A binder for this site must cover greasy side chains spread across several helices while accommodating the charged and polar groups among them. The target is a carboxymuconolactone decarboxylase-like domain-containing protein from Eubacteriales, and the binder is an antibody Fv.

Target sequence: MNKINPFMFLKQEAPEVSDAFNNLLSAIGTKGTLDDKTRQLIFIGIKSSQGDIPAVIGHVPMAKQAGATREEIRDTIIMTLAISGTQGVSSCLVPAMECFDNLS

Starting binder: VH: EVQLVQSGAEVKKPGESLKISCKGSGYNLWLSIFAWVRQMPGKGLEWMGMITLGSGRKRYSPSFQGQVTISADKSITTAYLQWSSLKASDTAMYYCARTGLGDPLVLKYWGQGTLVTVSS VL: DIVMTQTPLSSPVTLGQPASISCRSSQSVELYKGYTMLSWLQQRPGQPPRLLIYKVSDRASGVPDRFSGSGAGTDFTLKISRVEAEDVGVYYCMQNFDMLGTFGGGTKVEIK

Folding the sequences together gives this model.
Amino acid sequence: MNKINPFMFLKQEAPEVSDAFNNLLSAIGTKGTLDDKTRQLIFIGIKSSQGDIPAVIGHVPMAKQAGATREEIRDTIIMTLAISGTQGVSSCLVPAMECFDNLS
Amino acid sequence: EVQLVQSGAEVKKPGESLKISCKGSGYNLWLSIFAWVRQMPGKGLEWMGMITLGSGRKRYSPSFQGQVTISADKSITTAYLQWSSLKASDTAMYYCARTGLGDPLVLKYWGQGTLVTVSS
Amino acid sequence: DIVMTQTPLSSPVTLGQPASISCRSSQSVELYKGYTMLSWLQQRPGQPPRLLIYKVSDRASGVPDRFSGSGAGTDFTLKISRVEAEDVGVYYCMQNFDMLGTFGGGTKVEIK
């Protein structure tokens, strides 16, 4: 079964809302106070707490390219225990560390 | 729907500068990656490099390092490919590609191509 | 650079018959078990490339199920179970393991 991409569907169904959302994302992205490493680690933290393994491991290479160390990625995921229960560690810690270790 | 719209075909002479563009539409994450791909006439695909839209962080294939400049304007979701001095050997079709949702390293969307012709 | 070696260079096929294309990477492109960054692209004559398969075996949206991908280790295969006239074109394997992508040399599929 093919899944409709919800944000492409949003563009089709409500183009003004979709355009406003893209403008919001652009404004967030151009806000210059956080460097790329910090943004990648925040993204990994948020997505790991949601148990989103594909998003976490896809961003591990990006975080590493931005200068994040193995330990920084590890600790980002670990700190979700204090906030969001066990989902980040139970779902994402092993995949993220193995992903990092597989990179050259 | 997500579309990548590239700038129009270019006819140039050796030594001239050129900047071509790839504008994304639809849903964009500021962490999206744009890649540039060259296809010389009758040849296969060659990876040139990529840029992360939000940060401007870029990575070039070794054979293109120092030969082109990749850049982006995240406020209009546009990536650029630029030559300071074109050569006849730069005659090729140039494609851009972009990652999609859910699979951040997978280039799901491809532009229509920009034909660059460099001749004396 | 991760070198992608693709065979055959040309695959003339009788309409309705299967086609099989091989791709070998010079090193692993696996980020994690089940997340191998190997894709297949189709380029029909005169058209831009189109994603067919990603992560070894996942079909992109709108790709018919006669296309299938498989692989283990560094060896990957694209199969077309029954070649149709619209399948004529050049097929490329591609990796984007560590944000430095590379392509195979391409395989031309044509009707004989």

Numbering is sequential along each chain, not by an antibody scheme. All structures and effects on binding are a prediction model's estimates, not measurements. Each design is made from the running best, initially the starting binder.

How would heavy-chain L29F/L101A with light-chain Y35I change engagement with the target? Predicted engagement is about unchanged, and the mutations are dropped. Heavy-chain F29 reaches target F43, but A101 in the same chain loses the leucine's contact with target F7. Light-chain I35 keeps target I57 while giving up I53 and P54. Gains and losses may be cancelling.

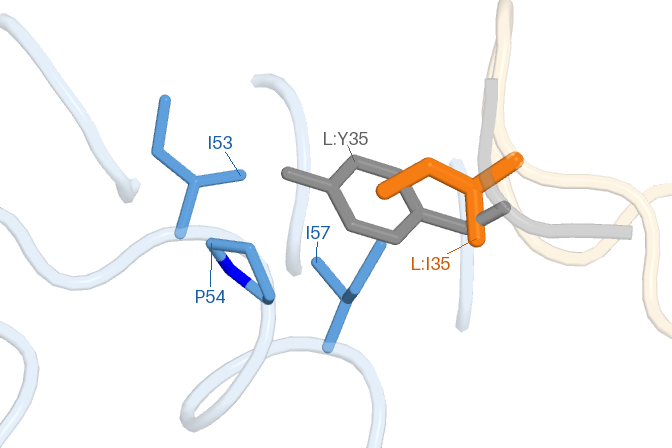
Light-chain Y35I is shown with the old side chain gray, the new one orange, and target I53, P54 and I57 blue. Throughout, dashed lines are the polar contacts of just the one model drawn; a bond that most other predictions lack is treated as absent in the text.

Does heavy-chain G54E with light-chain Y32F/Y35K improve binding? No, it makes predicted binding worse. Originally, light-chain Y32 rests on target P95 and E98, and light-chain Y35 covers target I53, P54 and I57. Lysine plausibly suits that nonpolar patch poorly, but the variant cannot be placed reliably, and no single mutation can be blamed.

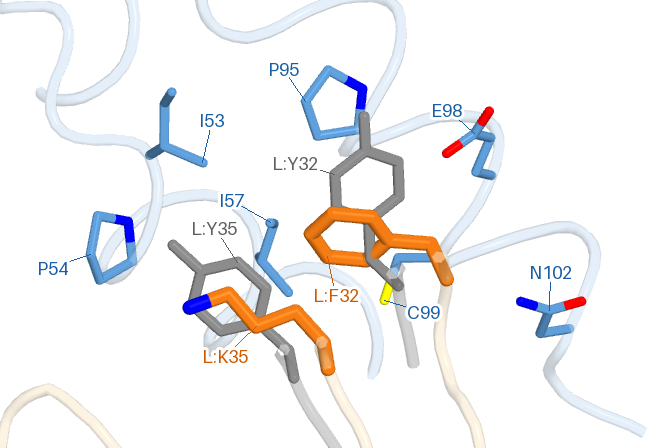
Light-chain Y32F/Y35K is shown with target I53, P54, I57, P95 and E98.

If the running best acquires heavy-chain R57Y and light-chain F97Q/D98E, which direction would binding move? Downward, the model predicts. Heavy-chain R57 forms a salt bridge with target D36, which tyrosine cannot reproduce, and light-chain F97 lies against target N102 and L103. Losing the charge or the ring could matter, though the new contacts are uncertain.

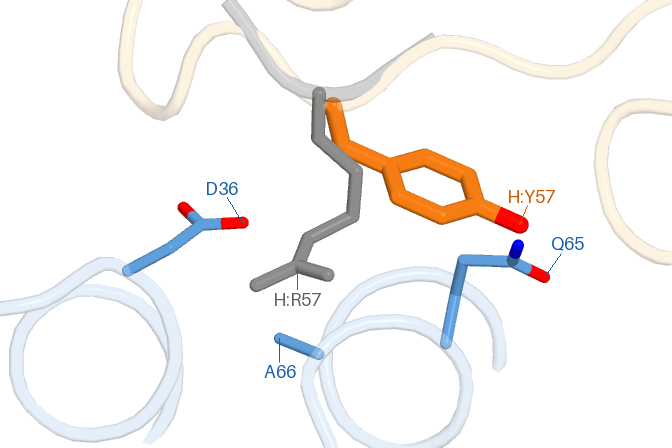
Heavy-chain R57Y is laid onto the earlier pose beside target D36, Q65 and A66.

Is the variant with heavy-chain R59S/G102I and light-chain Y35W worse at binding than the running best? Yes, it is predicted to be worse. Heavy-chain G102 grazes target P54, which light-chain Y35 also contacts. Enlarging both might crowd this spot, but there is no dependable pose to confirm it.

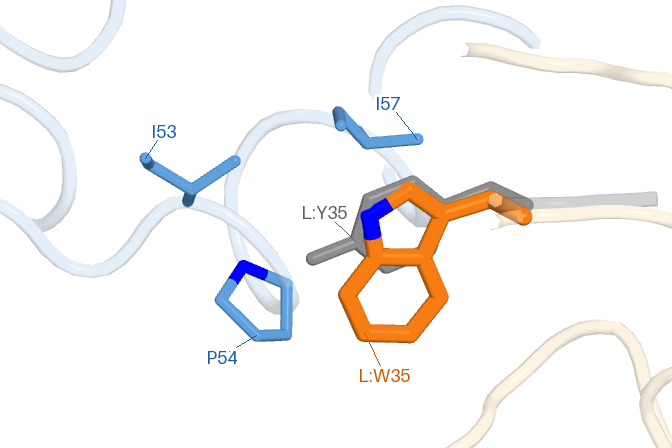
Light-chain Y35W is shown with target I53, P54 and I57.

Does heavy-chain N28Y reduce affinity for the target? No, predicted affinity stays about level, and the running best stands. The asparagine only brushes target L25, so there may be little to lose. Where the tyrosine settles is unclear.

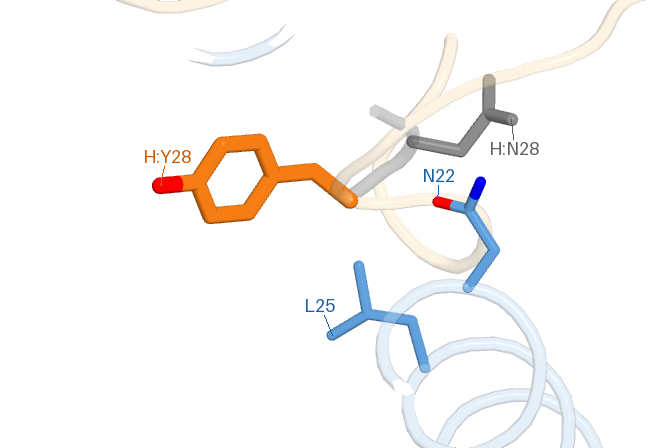
Heavy-chain N28Y appears beside target N22 and L25.

How would heavy-chain W30Y with light-chain S61Y/F97R change engagement? Modelled engagement is much the same, so nothing is kept. Heavy-chain W30 lies against target G29 and R39, while light-chain S61 has no steady partner. Tyrosine may stand in for tryptophan, or opposing effects may balance; the variant's placement is too uncertain to tell.

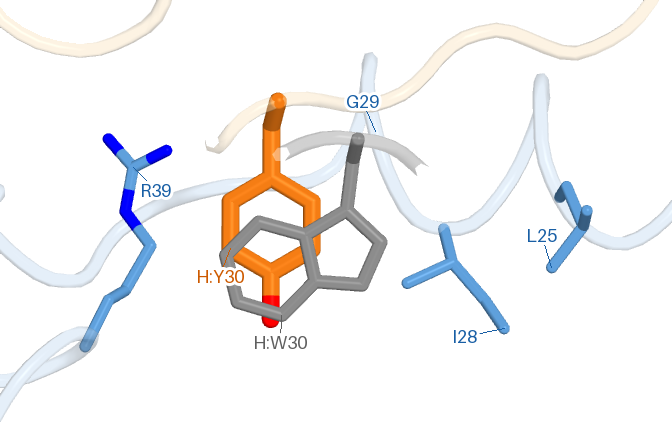
Heavy-chain W30Y is shown with target L25, I28, G29 and R39.

Does heavy-chain G26T/W30V improve binding? No, computed binding is worse. Valine lacks the broad ring that tryptophan sets against target G29 and R39, and that tyrosine retains. This suggests an aromatic preference, although the new pose is unreliable and replacing heavy-chain G26, near target N22, could also contribute.

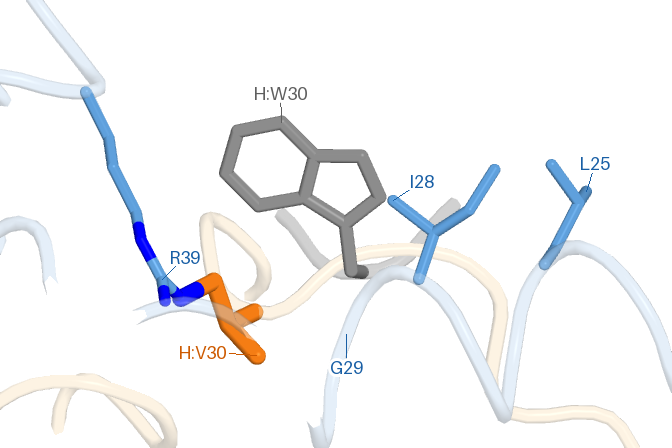
Heavy-chain W30V is shown with target L25, I28, G29 and R39.

Suppose the running best acquires heavy-chain G54Q/R57N and light-chain F97L: which way would binding move? It is expected to fall. Again the arginine that pairs with target D36 disappears, and again a larger residue replaces the glycine beside target G29 and R39. Either could be costly, as could losing the light-chain ring, but no trustworthy pose emerges.

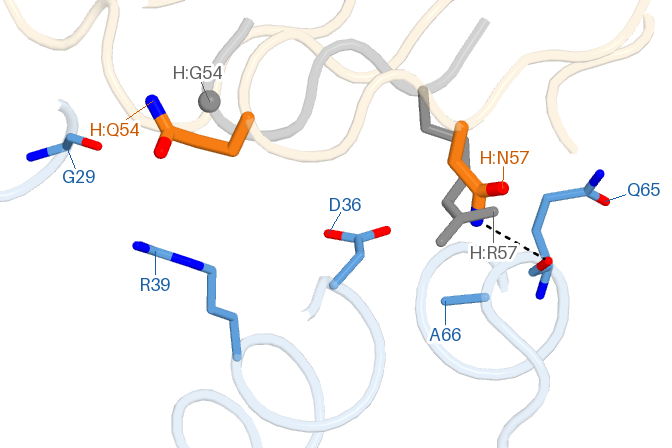
Heavy-chain G54Q/R57N appears with target G29, D36, R39, Q65 and A66.

Is the heavy-chain K58T/L101E variant worse at binding than the running best? No, it is predicted to be better and becomes the running best. Heavy-chain T58 gains a backbone hydrogen bond to target Q65, where lysine had no lasting contact. Heavy-chain E101 trades packing against target F7 for a hydrogen bond to target N5, whose amide can donate to a carboxylate. Either bond may explain the gain.

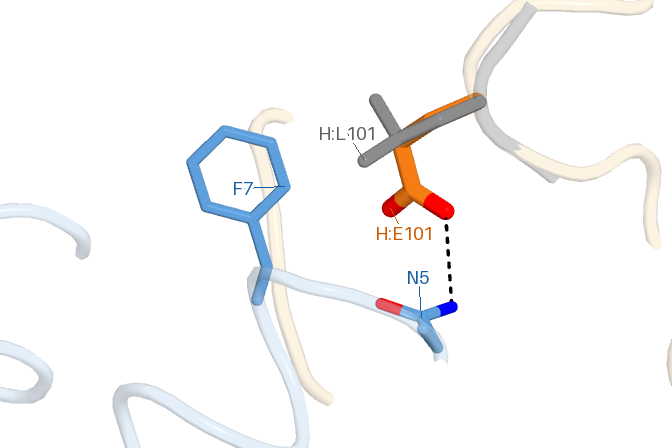
Heavy-chain L101E is shown with target N5 and F7.

Does light-chain Y35M reduce affinity? Yes, predicted affinity drops sharply. The tyrosine spans target I53, P54 and I57, whereas the methionine variant finds no convincing pose. A flat ring probably fits this patch better than a flexible chain. Yet isoleucine was tolerated alongside other mutations, so a ring may not be indispensable.

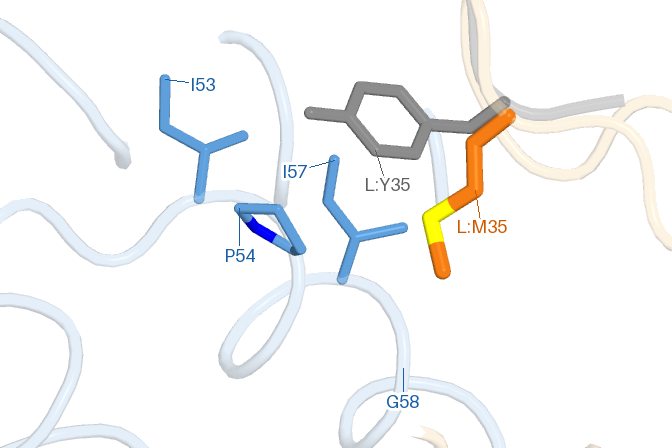
Light-chain Y35M appears with target I53, P54, I57 and G58.

How would light-chain M99L change engagement? It strengthens predicted engagement and is carried forward. Both side chains contact target P61, M62 and Q65, so their partners do not explain the gain, though the less flexible leucine may fit at lower cost. Elsewhere, heavy-chain K74 no longer sits close to the similarly charged target R39.

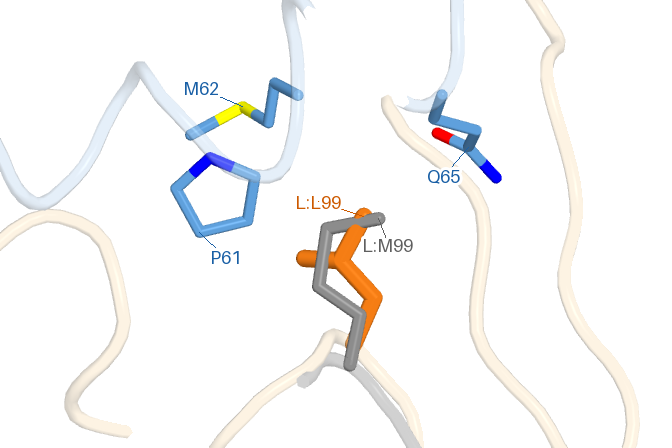
Light-chain M99L is shown with target P61, M62 and Q65.

Does heavy-chain T58A with light-chain F97Y improve binding? No, modelled binding worsens. Light-chain Y97 hydrogen-bonds to the backbone of target N102, replacing phenylalanine's packing against target N102 and L103. Heavy-chain A58 loses the bond to target Q65, light-chain L99 leaves target M62, and heavy-chain K74 nears target R39 again. The new bond apparently cannot repay these costs.

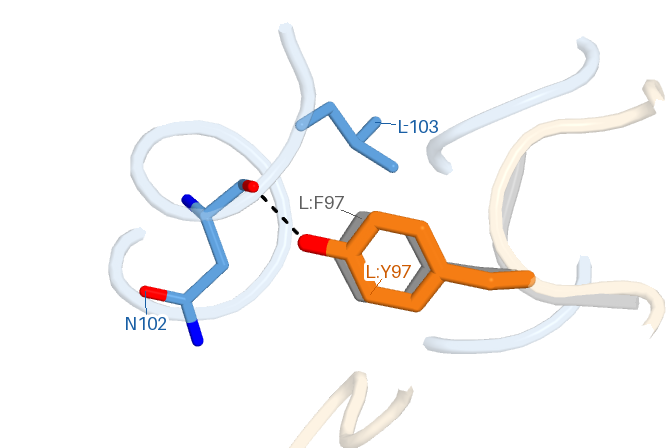
Light-chain F97Y appears beside target N102 and L103.

If the running best acquires heavy-chain L31W/K108E and light-chain S61W, where would binding go? Far upward, by prediction, and this design becomes the running best. Light-chain S61 had a hydrogen bond to the backbone of target K3; tryptophan instead lies along target K3, I4, N5 and P6. Heavy-chain W31 keeps leucine's partners, target F43 and H59, with a larger side chain, while heavy-chain E108 newly grazes target N5. Broader packing is a likely cause, though the mutations' shares are not separated here.

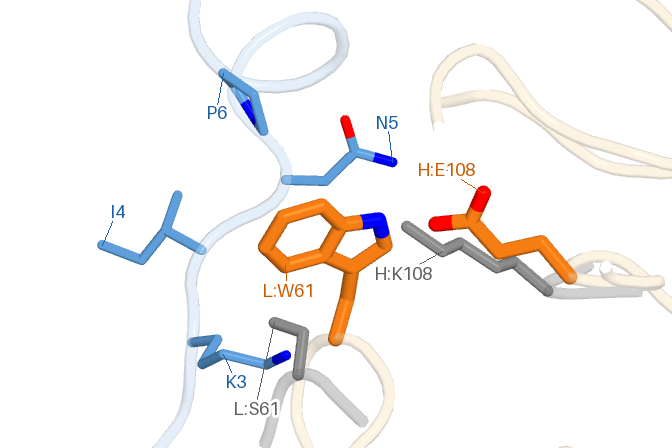
Light-chain S61W and heavy-chain K108E are shown with target K3, I4, N5 and P6.

Is the heavy-chain R59I variant worse at binding than the running best? No, their predictions are comparable, and arginine stays. Isoleucine settles against target Q65, which arginine only skims, but nonpolar contact with this polar residue seems to add little.

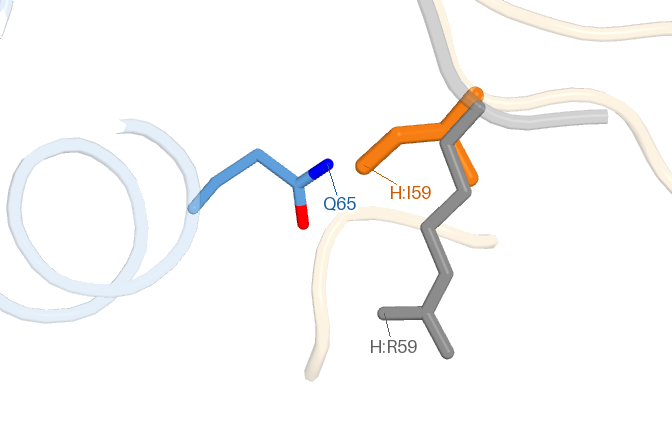
Heavy-chain R59I appears beside target Q65.

Does heavy-chain D103E with light-chain R59G reduce affinity? No, computed affinity is about the same, and neither mutation is kept. The longer glutamate rests on target P54, which aspartate hardly reaches. Light-chain G59 gains a backbone hydrogen bond to target K3, where arginine had no stable contact. Extra contacts evidently need not improve a design.

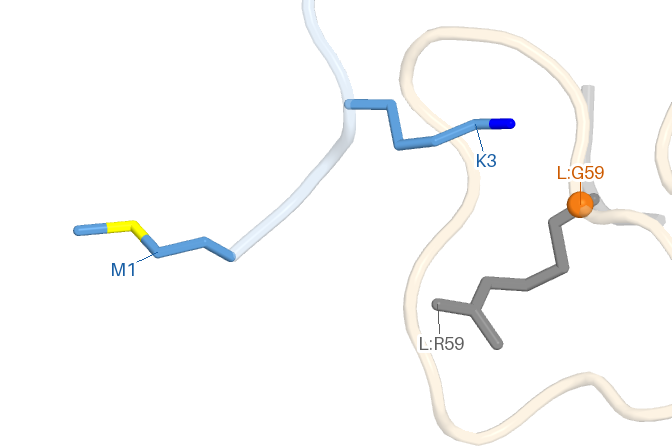
Light-chain R59G is shown with target M1 and K3.

How would light-chain W61L change engagement? It greatly weakens predicted engagement. The pose shifts, and leucine meets target K11 and Q12 instead of the stretch from K3 to P6. Heavy-chain Y27 also loses target F7, S18 and F21. This lone mutation suggests that the tryptophan helps hold the whole binder in position.

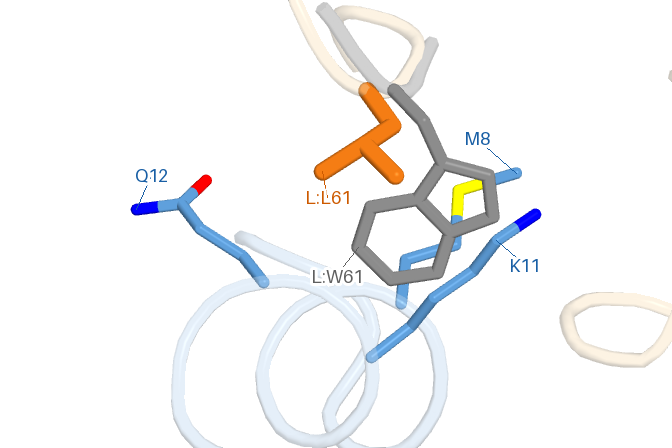
Light-chain W61L is shown with target M8, K11 and Q12, with the old binder laid onto the new pose.

The best design overall carries heavy-chain L31W/K58T/L101E/K108E and light-chain S61W/M99L. It is predicted to bind far better than the start, with a confidently modelled interface.

Final binder: VH: EVQLVQSGAEVKKPGESLKISCKGSGYNLWWSIFAWVRQMPGKGLEWMGMITLGSGRTRYSPSFQGQVTISADKSITTAYLQWSSLKASDTAMYYCARTGEGDPLVLEYWGQGTLVTVSS VL: DIVMTQTPLSSPVTLGQPASISCRSSQSVELYKGYTMLSWLQQRPGQPPRLLIYKVSDRAWGVPDRFSGSGAGTDFTLKISRVEAEDVGVYYCMQNFDLLGTFGGGTKVEIK

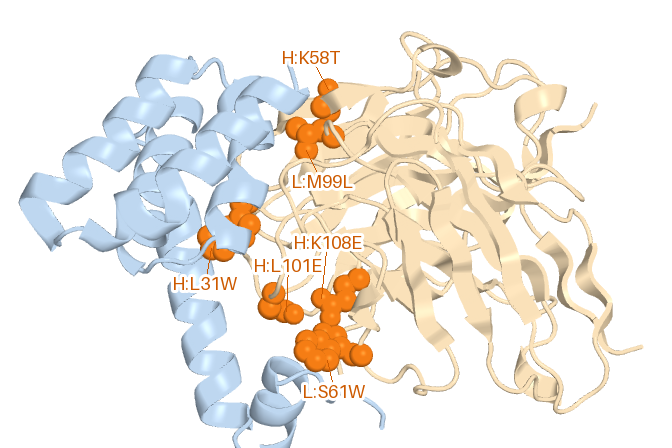
The final complex shows the target in pale blue, the binder in pale orange, and side chains that differ from the start as orange spheres.

The predictions favor broad aromatic side chains, most clearly light-chain W61 along target K3 to P6 and light-chain Y35 over target I53, P54 and I57. They also prefer leucine to methionine at light-chain 99, against target P61, M62 and Q65. With less direct support, they favor heavy-chain Y27 on target F7, F21 and L25, heavy-chain W30 and W31 around target F43, light-chain F97 on target N102 and L103, and a positive heavy-chain R57 opposite target D36. Heavy-chain T58 and E101 are favored as a pair, although their hydrogen bonds are absent from the final model.

The changes to avoid most are leucine at light-chain 61 and methionine at light-chain 35. Designs that replace heavy-chain R57, enlarge heavy-chain G54 or remove the ring at heavy-chain 30 also fare worse in the predictions, though always in company with other mutations.